# Tuning a nanobody against a DUF2750 domain-containing protein

Target, a DUF2750 domain-containing protein or one domain of it: MSTPLEPTMVETIKGYDAEKRFKYLVKEVVTNREIWILIDEHGCVMLNTDDEDCVPVWPNKEFAEAWATGEWDTCKAEAISINKWHSRWTHGLEDDGLAIVVFPNENEDGLVIFPDELDFELKQQAKKSK

Starting nanobody: QVQLQESGGGLVQAGGSLRLSCTVSGRTYNYYLIGWFRQAAGKGREFVAAMANRGDRTYHTDSVKGRFTISKDSAKNTMYLQMNSLKPEDTAVYYCAHLELYVDEFTEANVLNWGQGTQVTVSS

Predicted structure:
Amino acid sequence: MSTPLEPTMVETIKGYDAEKRFKYLVKEVVTNREIWILIDEHGCVMLNTDDEDCVPVWPNKEFAEAWATGEWDTCKAEAISINKWHSRWTHGLEDDGLAIVVFPNENEDGLVIFPDELDFELKQQAKKSK
Amino acid sequence: QVQLQESGGGLVQAGGSLRLSCTVSGRTYNYYLIGWFRQAAGKGREFVAAMANRGDRTYHTDSVKGRFTISKDSAKNTMYLQMNSLKPEDTAVYYCAHLELYVDEFTEANVLNWGQGTQVTVSS
Repeated sequence: MSTPLEPTMVETIKGYDAEKRFKYLVKEVVTNREIWILIDEHGCVMLNTDDEDCVPVWPNKEFAEAWATGEWDTCKAEAISINKWHSRWTHGLEDDGLAIVVFPNENEDGLVIFPDELDFELKQQAKKSK
Repeated sequence: QVQLQESGGGLVQAGGSLRLSCTVSGRTYNYYLIGWFRQAAGKGREFVAAMANRGDRTYHTDSVKGRFTISKDSAKNTMYLQMNSLKPEDTAVYYCAHLELYVDEFTEANVLNWGQGTQVTVSS
């Protein structure tokens, strides 16, 4: 179940550094059971880094849409269920040699993590929620 | 606007080879899956092969396995279908197609965008 964030909470999260944004995303994805990407008519958004190409992910629709400016202003946020992320996306990204950049925002890029590592972190968070 | 442009079709004798190309133009910073479908006269479009623009994973339908190879040139945003040991049964219009990621099977229903097609004719 997703609930709109209060404006003061949105402003607080916008101030997070990459590590805090990573921890926030892991908790939100487990709680809401979905992870967000950006898509357009050409496919899933992919970002190039110095070391590897990455798929950016966000904890909710609002933050994904807030990032979708400039070159990406025609993109739409799409939710992927946590079950489909575990069963299909993790393995597909891994097989295609793509990393994940977690919750980039207007101020800085996010942490870069490999798909199996993010998958592990999500599963560990789900155990803590018991 | 992203466009799919096929080339390389033609007439070839049985046992011969052709290489089809599909160039993806427009914005190129997306992660996507490109495939080939073919349509013989009087038939529906059927899946042949597919590959993502990243990685080395490929998919081929059973009837072309071992004879057709999909490959890519990432610098040119171009996908290739190398068709060897061609048979008259391979005669069809070949279509480049932009496919949905991570589907259970490759059918027309999973195609987001089609090229215009290129004719391949294999004479006996």

Residues are numbered sequentially along each chain, without an antibody numbering scheme. The site on the target combines a loop from Asp40 to Met46, nearby strand residues including Asp53, and a helical stretch from Lys84 to Asp96 that leads on to Leu98. The nanobody's CDR1 lies along the loop, CDR2 meets target Asp53 and Asp96, and CDR3 reaches target Arg88 and Trp89.

No binding was measured, so every structure and outcome here is a computed prediction. Each mutant changes the nanobody and is compared with the working design, the best one so far.

## The CDR2 and CDR3 contacts

CDR2's Arg54 rests on target Met46 and Leu98 and forms a salt bridge with target Asp53. Is the Arg54Val mutant predicted to be the better binder?

Result: No, it is predicted to be worse and is dropped. The model cannot place it reliably. Valine has neither arginine's reach nor its charge, so it probably cannot serve this mixed greasy and acidic patch.

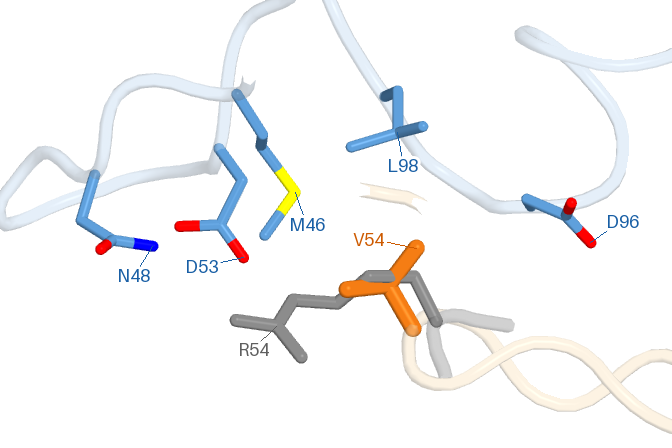
Arg54Val near target Met46, Asp53, Asp96 and Leu98, with the old side chain gray, the new one orange and target residues blue. Here and below, any dashes link polar atoms that lie close in one sampled model; a bond that most other predictions lack is treated as absent in the text.

Val103, in CDR3, only grazes target Arg88. Is Val103Pro expected to bind more tightly than the working design?

Result: Yes, it is predicted to bind more tightly and becomes the working design. Proline makes the same glancing contact, so contacts do not explain the gain. Its ring restricts the backbone and may hold CDR3 in a useful shape.

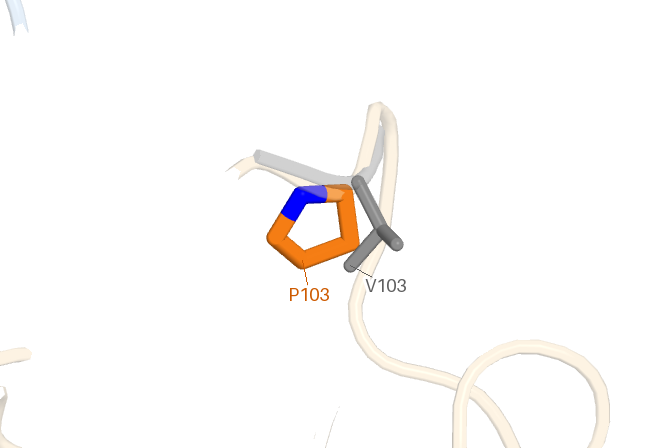
Val103Pro, with no target residue close enough to be drawn.

Ala52, in CDR2, brushes target Asp96. Does Ala52Leu improve predicted binding?

Result: No, it makes predicted binding far worse, and alanine stays. No dependable pose emerges. A branched side chain may be hard to accommodate here without disturbing CDR2.

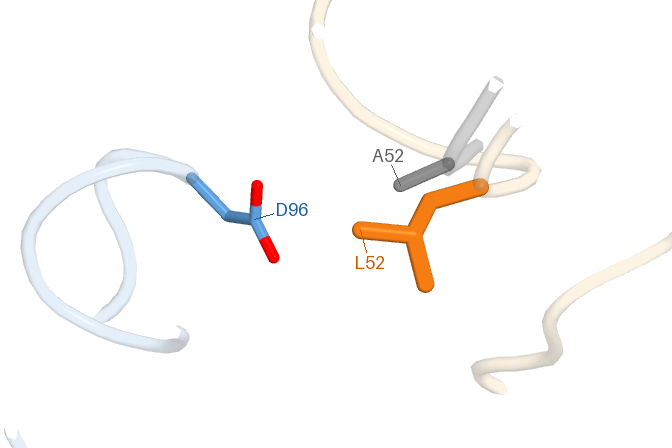
Ala52Leu beside target Asp96.

## CDR1 along the target's loop

CDR1's Tyr32 makes only light contact with target His42. Does Tyr32Phe do anything to modelled binding?

Result: Yes, it weakens modelled binding and is rejected. The pose becomes uncertain. Only a hydroxyl is removed, which suggests that this group matters, perhaps in supporting the nanobody's own loops.

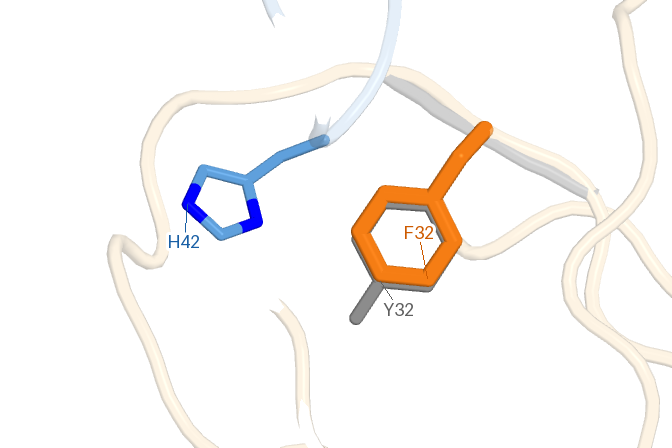
Tyr32Phe beside target His42.

Tyr32Trp puts a larger ring in the same spot, at the edge of target His42. Is this mutant predicted to be the better binder?

Result: No, it is predicted to be far worse, again without a reliable pose. Tyrosine stays. Both replacements lack its hydroxyl, and tryptophan's bulk may add a problem of fit.

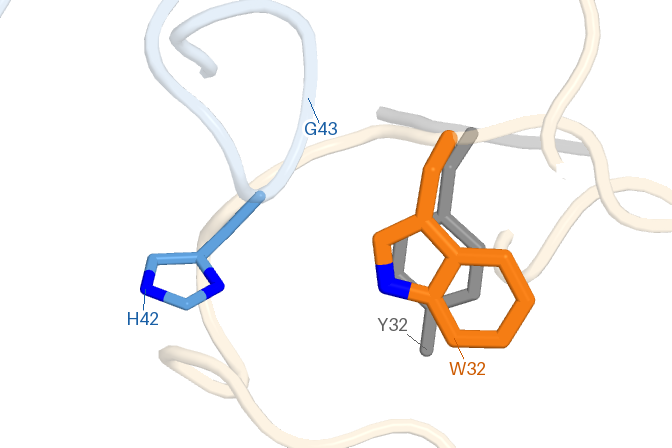
Tyr32Trp near target His42 and Gly43.

CDR1's Tyr31 lies against target Cys44, Met46, Leu93, Asp96 and Leu98. It also hydrogen bonds to target Asp96 and pairs backbone to backbone with target Cys44. Is Tyr31Asn expected to bind more tightly?

Result: No, predicted binding is weaker, and the mutation is dropped. Asparagine keeps only the contact with target Met46. The backbone pairing with target Cys44 goes, as does that of binder Tyr29 with target Met46, although binder Tyr102 gains contacts with target Leu93 and Asp96. A polar amide may sit poorly on this largely hydrophobic patch and unsettle CDR1's backbone.

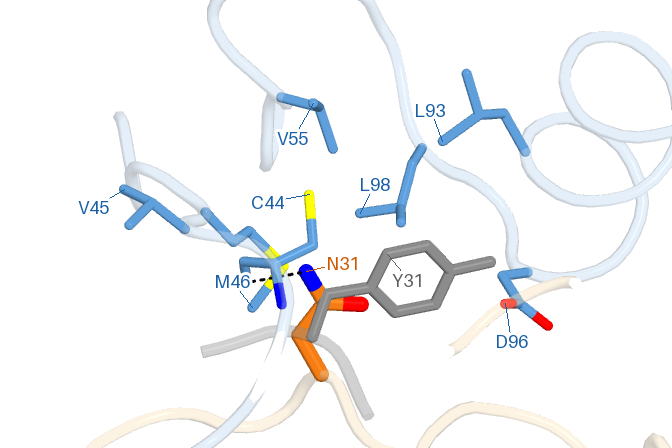
Tyr31Asn among target Cys44, Met46, Leu93, Asp96 and Leu98.

## The helical face and the supporting positions

CDR3's Asp104 forms a salt bridge with target Arg88. Does Asp104Glu improve predicted binding?

Result: Yes, and it joins Pro103 in the working design. Glutamate keeps the salt bridge and also lies against target Arg88, while binder Arg57 loses contact with target Asp95. The extra methylene probably lets the acid meet the arginine more snugly.

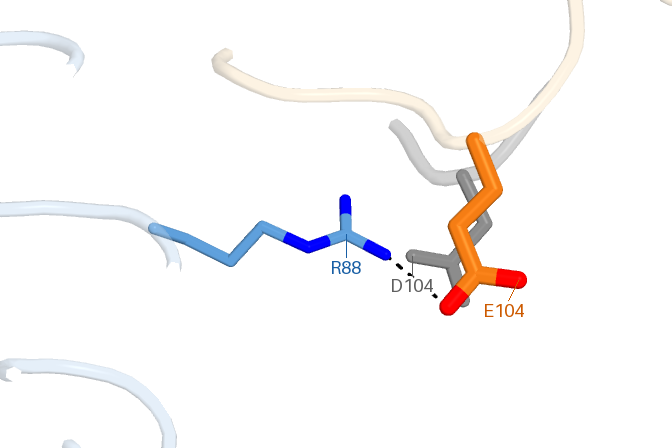
Asp104Glu beside target Arg88.

Leu112, late in CDR3, has no lasting contact with the target. Does Leu112Phe affect modelled binding at all?

Result: Yes, it weakens modelled binding greatly and is discarded. Phenylalanine makes no lasting contact either. Binder Tyr102 gains a hydrogen bond to the backbone of target Leu93, but binder Ser25, Tyr29 and Gly55 lose their backbone bonds to target His42, Met46 and Asp96, respectively. The effect seems indirect, perhaps a shift in how the loops sit.

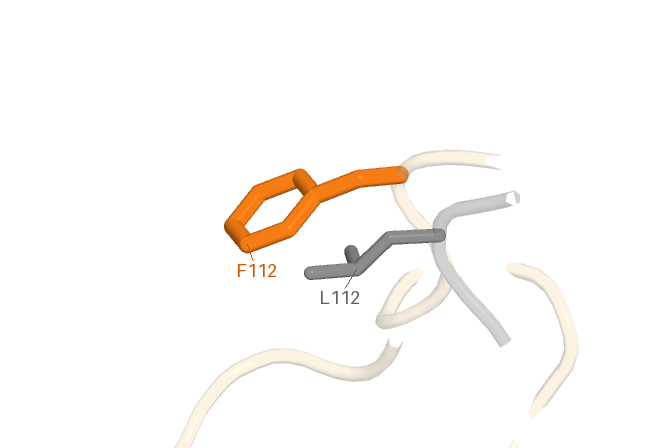
Leu112Phe, with no target residue close enough to be drawn.

Ala52Ser adds a hydroxyl to the CDR2 alanine that skims target Asp96. Is this mutant predicted to be the better binder?

Result: No, it is predicted to be far worse, so alanine remains. Serine makes no steady target contact. Binder Tyr31 loses touch with target Cys44 and Leu93, and binder Gly55 loses its backbone bond to target Asp96, while binder Tyr102 picks up contacts. Together with the leucine mutant, this suggests that position 52 needs to be both small and nonpolar.

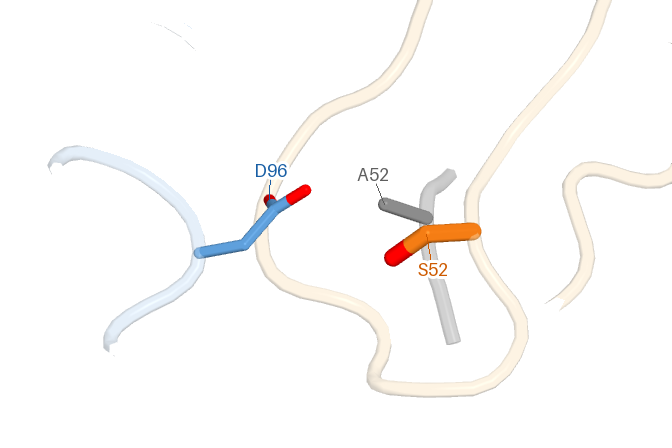
Ala52Ser beside target Asp96.

## The CDR1 and CDR3 tyrosines and their neighbours

CDR1's Tyr29 pairs its backbone with target Met46 and leans on target Trp72. Is Tyr29Ser expected to bind more tightly?

Result: No, predicted binding is weaker, and tyrosine is kept. Serine only skims target Met46, Asn48 and Trp72, and the backbone pairing is gone, though binder Asn30 gains contact with target Cys44. The ring probably helps hold this stretch of backbone against the target.

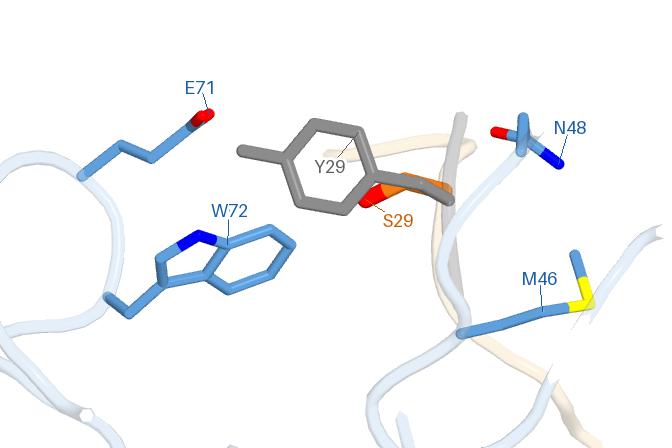
Tyr29Ser near target Met46, Asn48, Glu71 and Trp72.

CDR3's Tyr102 sits against target Arg88, Trp89 and Gly92. Does Tyr102Leu improve predicted binding?

Result: No, it makes predicted binding far worse and is rejected. Leucine touches the same residues, and binder Arg57 even gains a salt bridge with target Asp95, so the contacts do not explain the loss. A flat ring may cover the helix at target Gly92 better than a branched chain does.

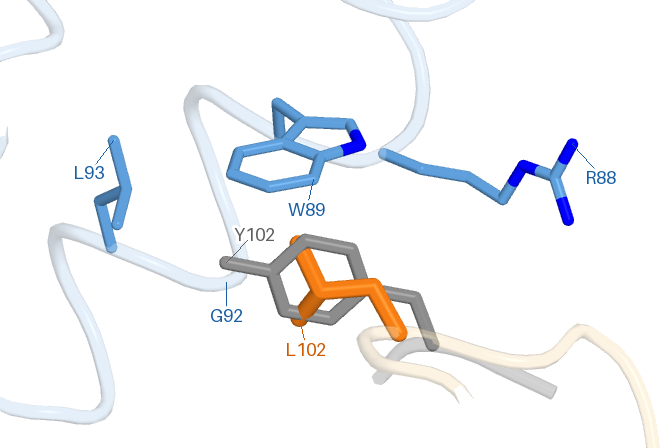
Tyr102Leu against target Arg88, Trp89, Gly92 and Leu93.

The working design's Pro103 is only just in contact with target Arg88. Does Pro103Trp do anything to modelled binding?

Result: Yes, it weakens modelled binding sharply, and proline stays. The model finds no trustworthy pose. Tryptophan gives up proline's backbone restraint and adds bulk, either of which could misplace CDR3.

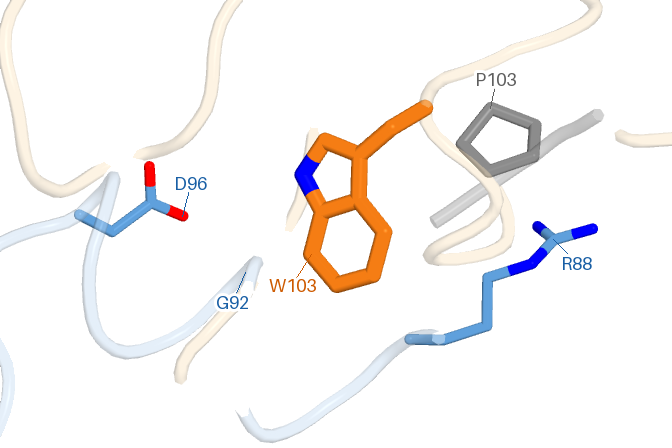
Pro103Trp, laid onto the earlier design's pose, near target Arg88, Gly92 and Asp96.

Gly26, at the start of CDR1, grazes target His42. Is the Gly26Arg mutant predicted to be the better binder?

Result: No, it is predicted to be worse and is dropped. The arginine finds no steady partner. Binder Arg54 and Leu112 gain some contact, but the backbone bonds from binder Ser25 to target His42 and binder Gly55 to target Asp96 vanish, along with binder Val2's contact with target Glu41. Glycine may allow a backbone shape that arginine resists.

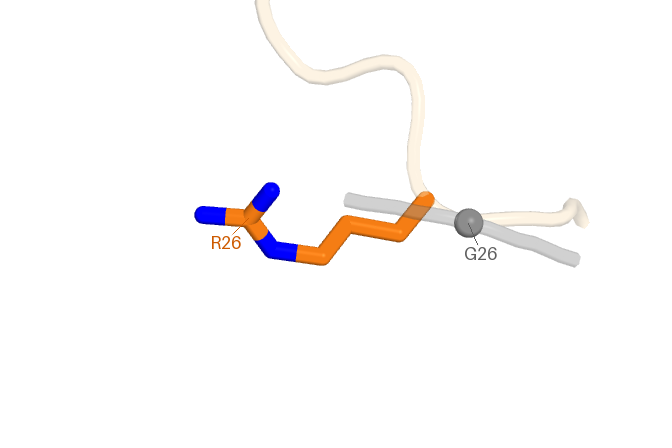
Gly26Arg, with the old binder laid onto the new pose and no target residue close enough to be drawn.

Pro103Gln puts a flexible polar residue in place of the proline that brushes target Arg88. Is it expected to bind more tightly?

Result: No, predicted binding is far weaker, and proline is retained. Glutamine just reaches target Lys84. Binder Tyr102 gains a hydrogen bond to the backbone of target Gly92, while binder Ser25 loses its bond to target His42. Proline has outranked valine, tryptophan and glutamine, which points to loop shape as this position's likely role.

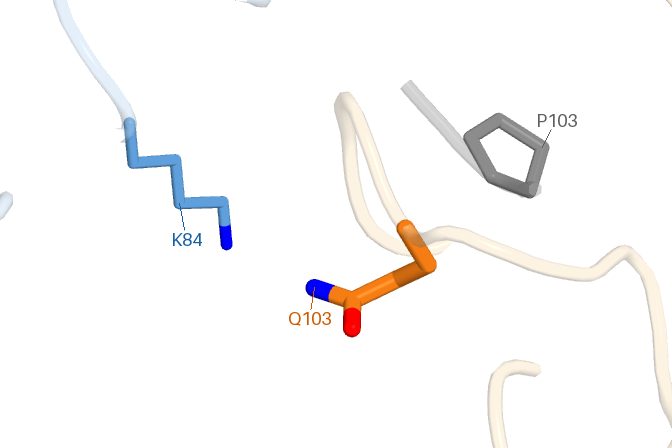
Pro103Gln beside target Lys84.

Tyr102Asn replaces the ring on target Arg88, Trp89 and Gly92 with a short amide. Does it improve predicted binding?

Result: No, it makes predicted binding worse, so tyrosine stays. Asparagine touches target Arg88 and Trp89 but not Gly92. Binder Arg57 moves its salt bridge from target Asp96 to Asp95, binder Arg27 loses its bridge to target Asp40, and binder Ser25 loses its bond to target His42. Neither a greasy nor a polar substitute seems to replace the aromatic ring.

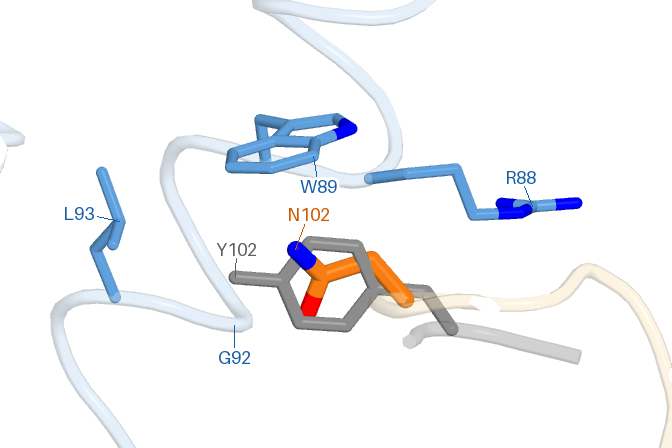
Tyr102Asn against target Arg88, Trp89, Gly92 and Leu93.

## Around target Asp96

In the working design, Tyr31 contacts target Cys44, Met46, Val55, Leu93, Asp96 and Leu98, with a hydrogen bond to Asp96 and a backbone pairing with Cys44. Does Tyr31Ala do anything to modelled binding?

Result: Yes, it strengthens modelled binding and is carried forward. Alanine keeps the backbone pairing with target Cys44 and the contact with target Met46. Binder Tyr29 leaves target Trp72 and settles on target Met46, Leu47 and Asn48. Binder Arg27 loses its bridge to target Asp40, and binder Gly55 its backbone bond to target Asp96.

The large ring therefore appears dispensable. Alanine preserves the pairing that asparagine lost, and its small nonpolar side chain may let CDR1 seat better.

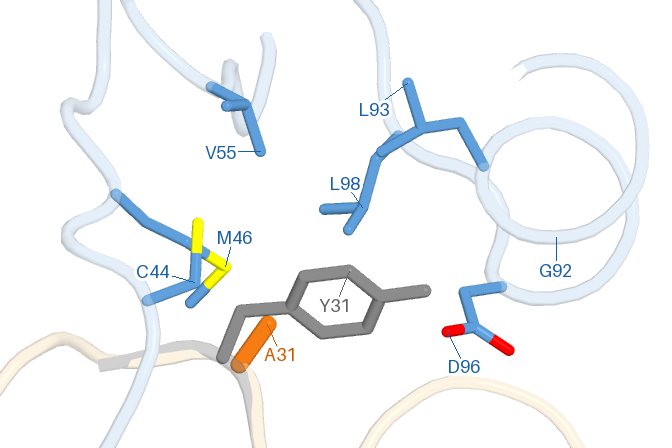
Tyr31Ala among target Cys44, Met46, Val55, Leu93, Asp96 and Leu98.

CDR2's Gly55 now only brushes target Asp96. Is the Gly55Ser mutant predicted to be the better binder?

Result: No, it is predicted to be worse, and glycine stays. Serine rests on target Asp96 and hydrogen bonds to it, but binder Glu104 loses a backbone bond to target Arg88. The local gain may come at the cost of a shift across the interface.

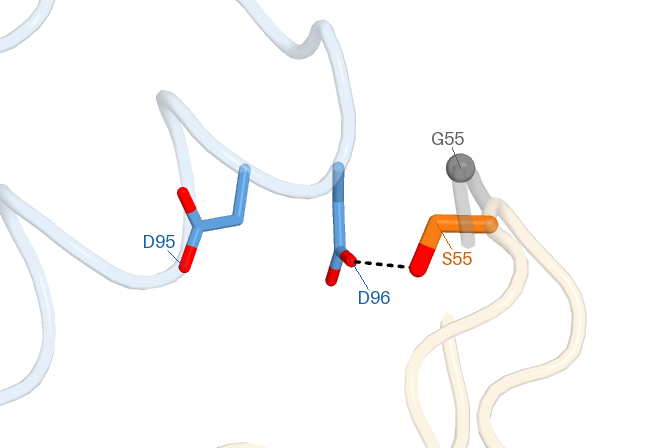
Gly55Ser beside target Asp95 and Asp96.

## What the target wants from a binder

The best design is Tyr31Ala+Val103Pro+Asp104Glu. It is predicted to bind far better than the starting nanobody, and its interface is modelled with confidence.

Final sequence: QVQLQESGGGLVQAGGSLRLSCTVSGRTYNAYLIGWFRQAAGKGREFVAAMANRGDRTYHTDSVKGRFTISKDSAKNTMYLQMNSLKPEDTAVYYCAHLELYPEEFTEANVLNWGQGTQVTVSS

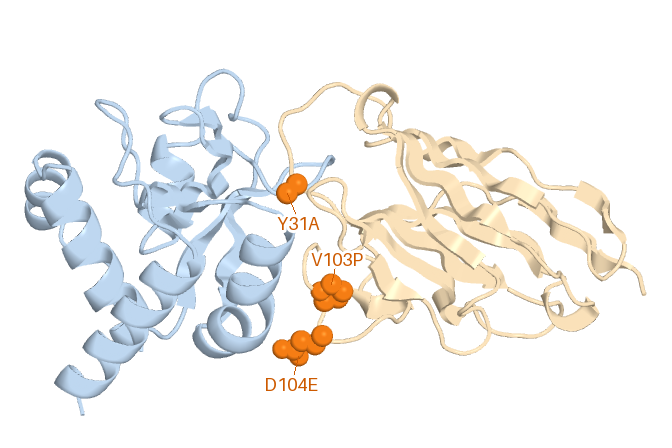
The final complex, with the target pale blue, the binder pale orange and the side chains that differ from the start as orange spheres.

Along the target's loop, the predictions favor a CDR1 that pairs backbone to backbone, binder Tyr29 with target Met46 and binder Ala31 with target Cys44. Position 29 prefers its ring to serine, while position 31 does best small and nonpolar. Between them, binder Asn30, which was never mutated, hydrogen bonds to target Asp40 and the loop's backbone.

In CDR2, they favor a long, positive Arg54 lying across target Met46 and Leu98 to reach Asp53. Binder Arg57, also untested, pairs with target Asp96.

On the helical face, they favor an aromatic Tyr102, which in the final model covers target Arg88, Trp89, Gly92 and Leu93 and hydrogen bonds to Asp96 and the backbone of Gly92. It is best followed by a rigid Pro103 and by glutamate at 104, against target Arg88.

The predictions argue against treating lightly touching positions as free space. Binder Gly26, Tyr32, Ala52, Gly55 and Leu112 fare worse with every replacement tried, probably because they shape the loops. Avoid adding bulk or polarity at these positions or removing Tyr32's hydroxyl, and judge any new contact by what the rest of the interface gives up for it.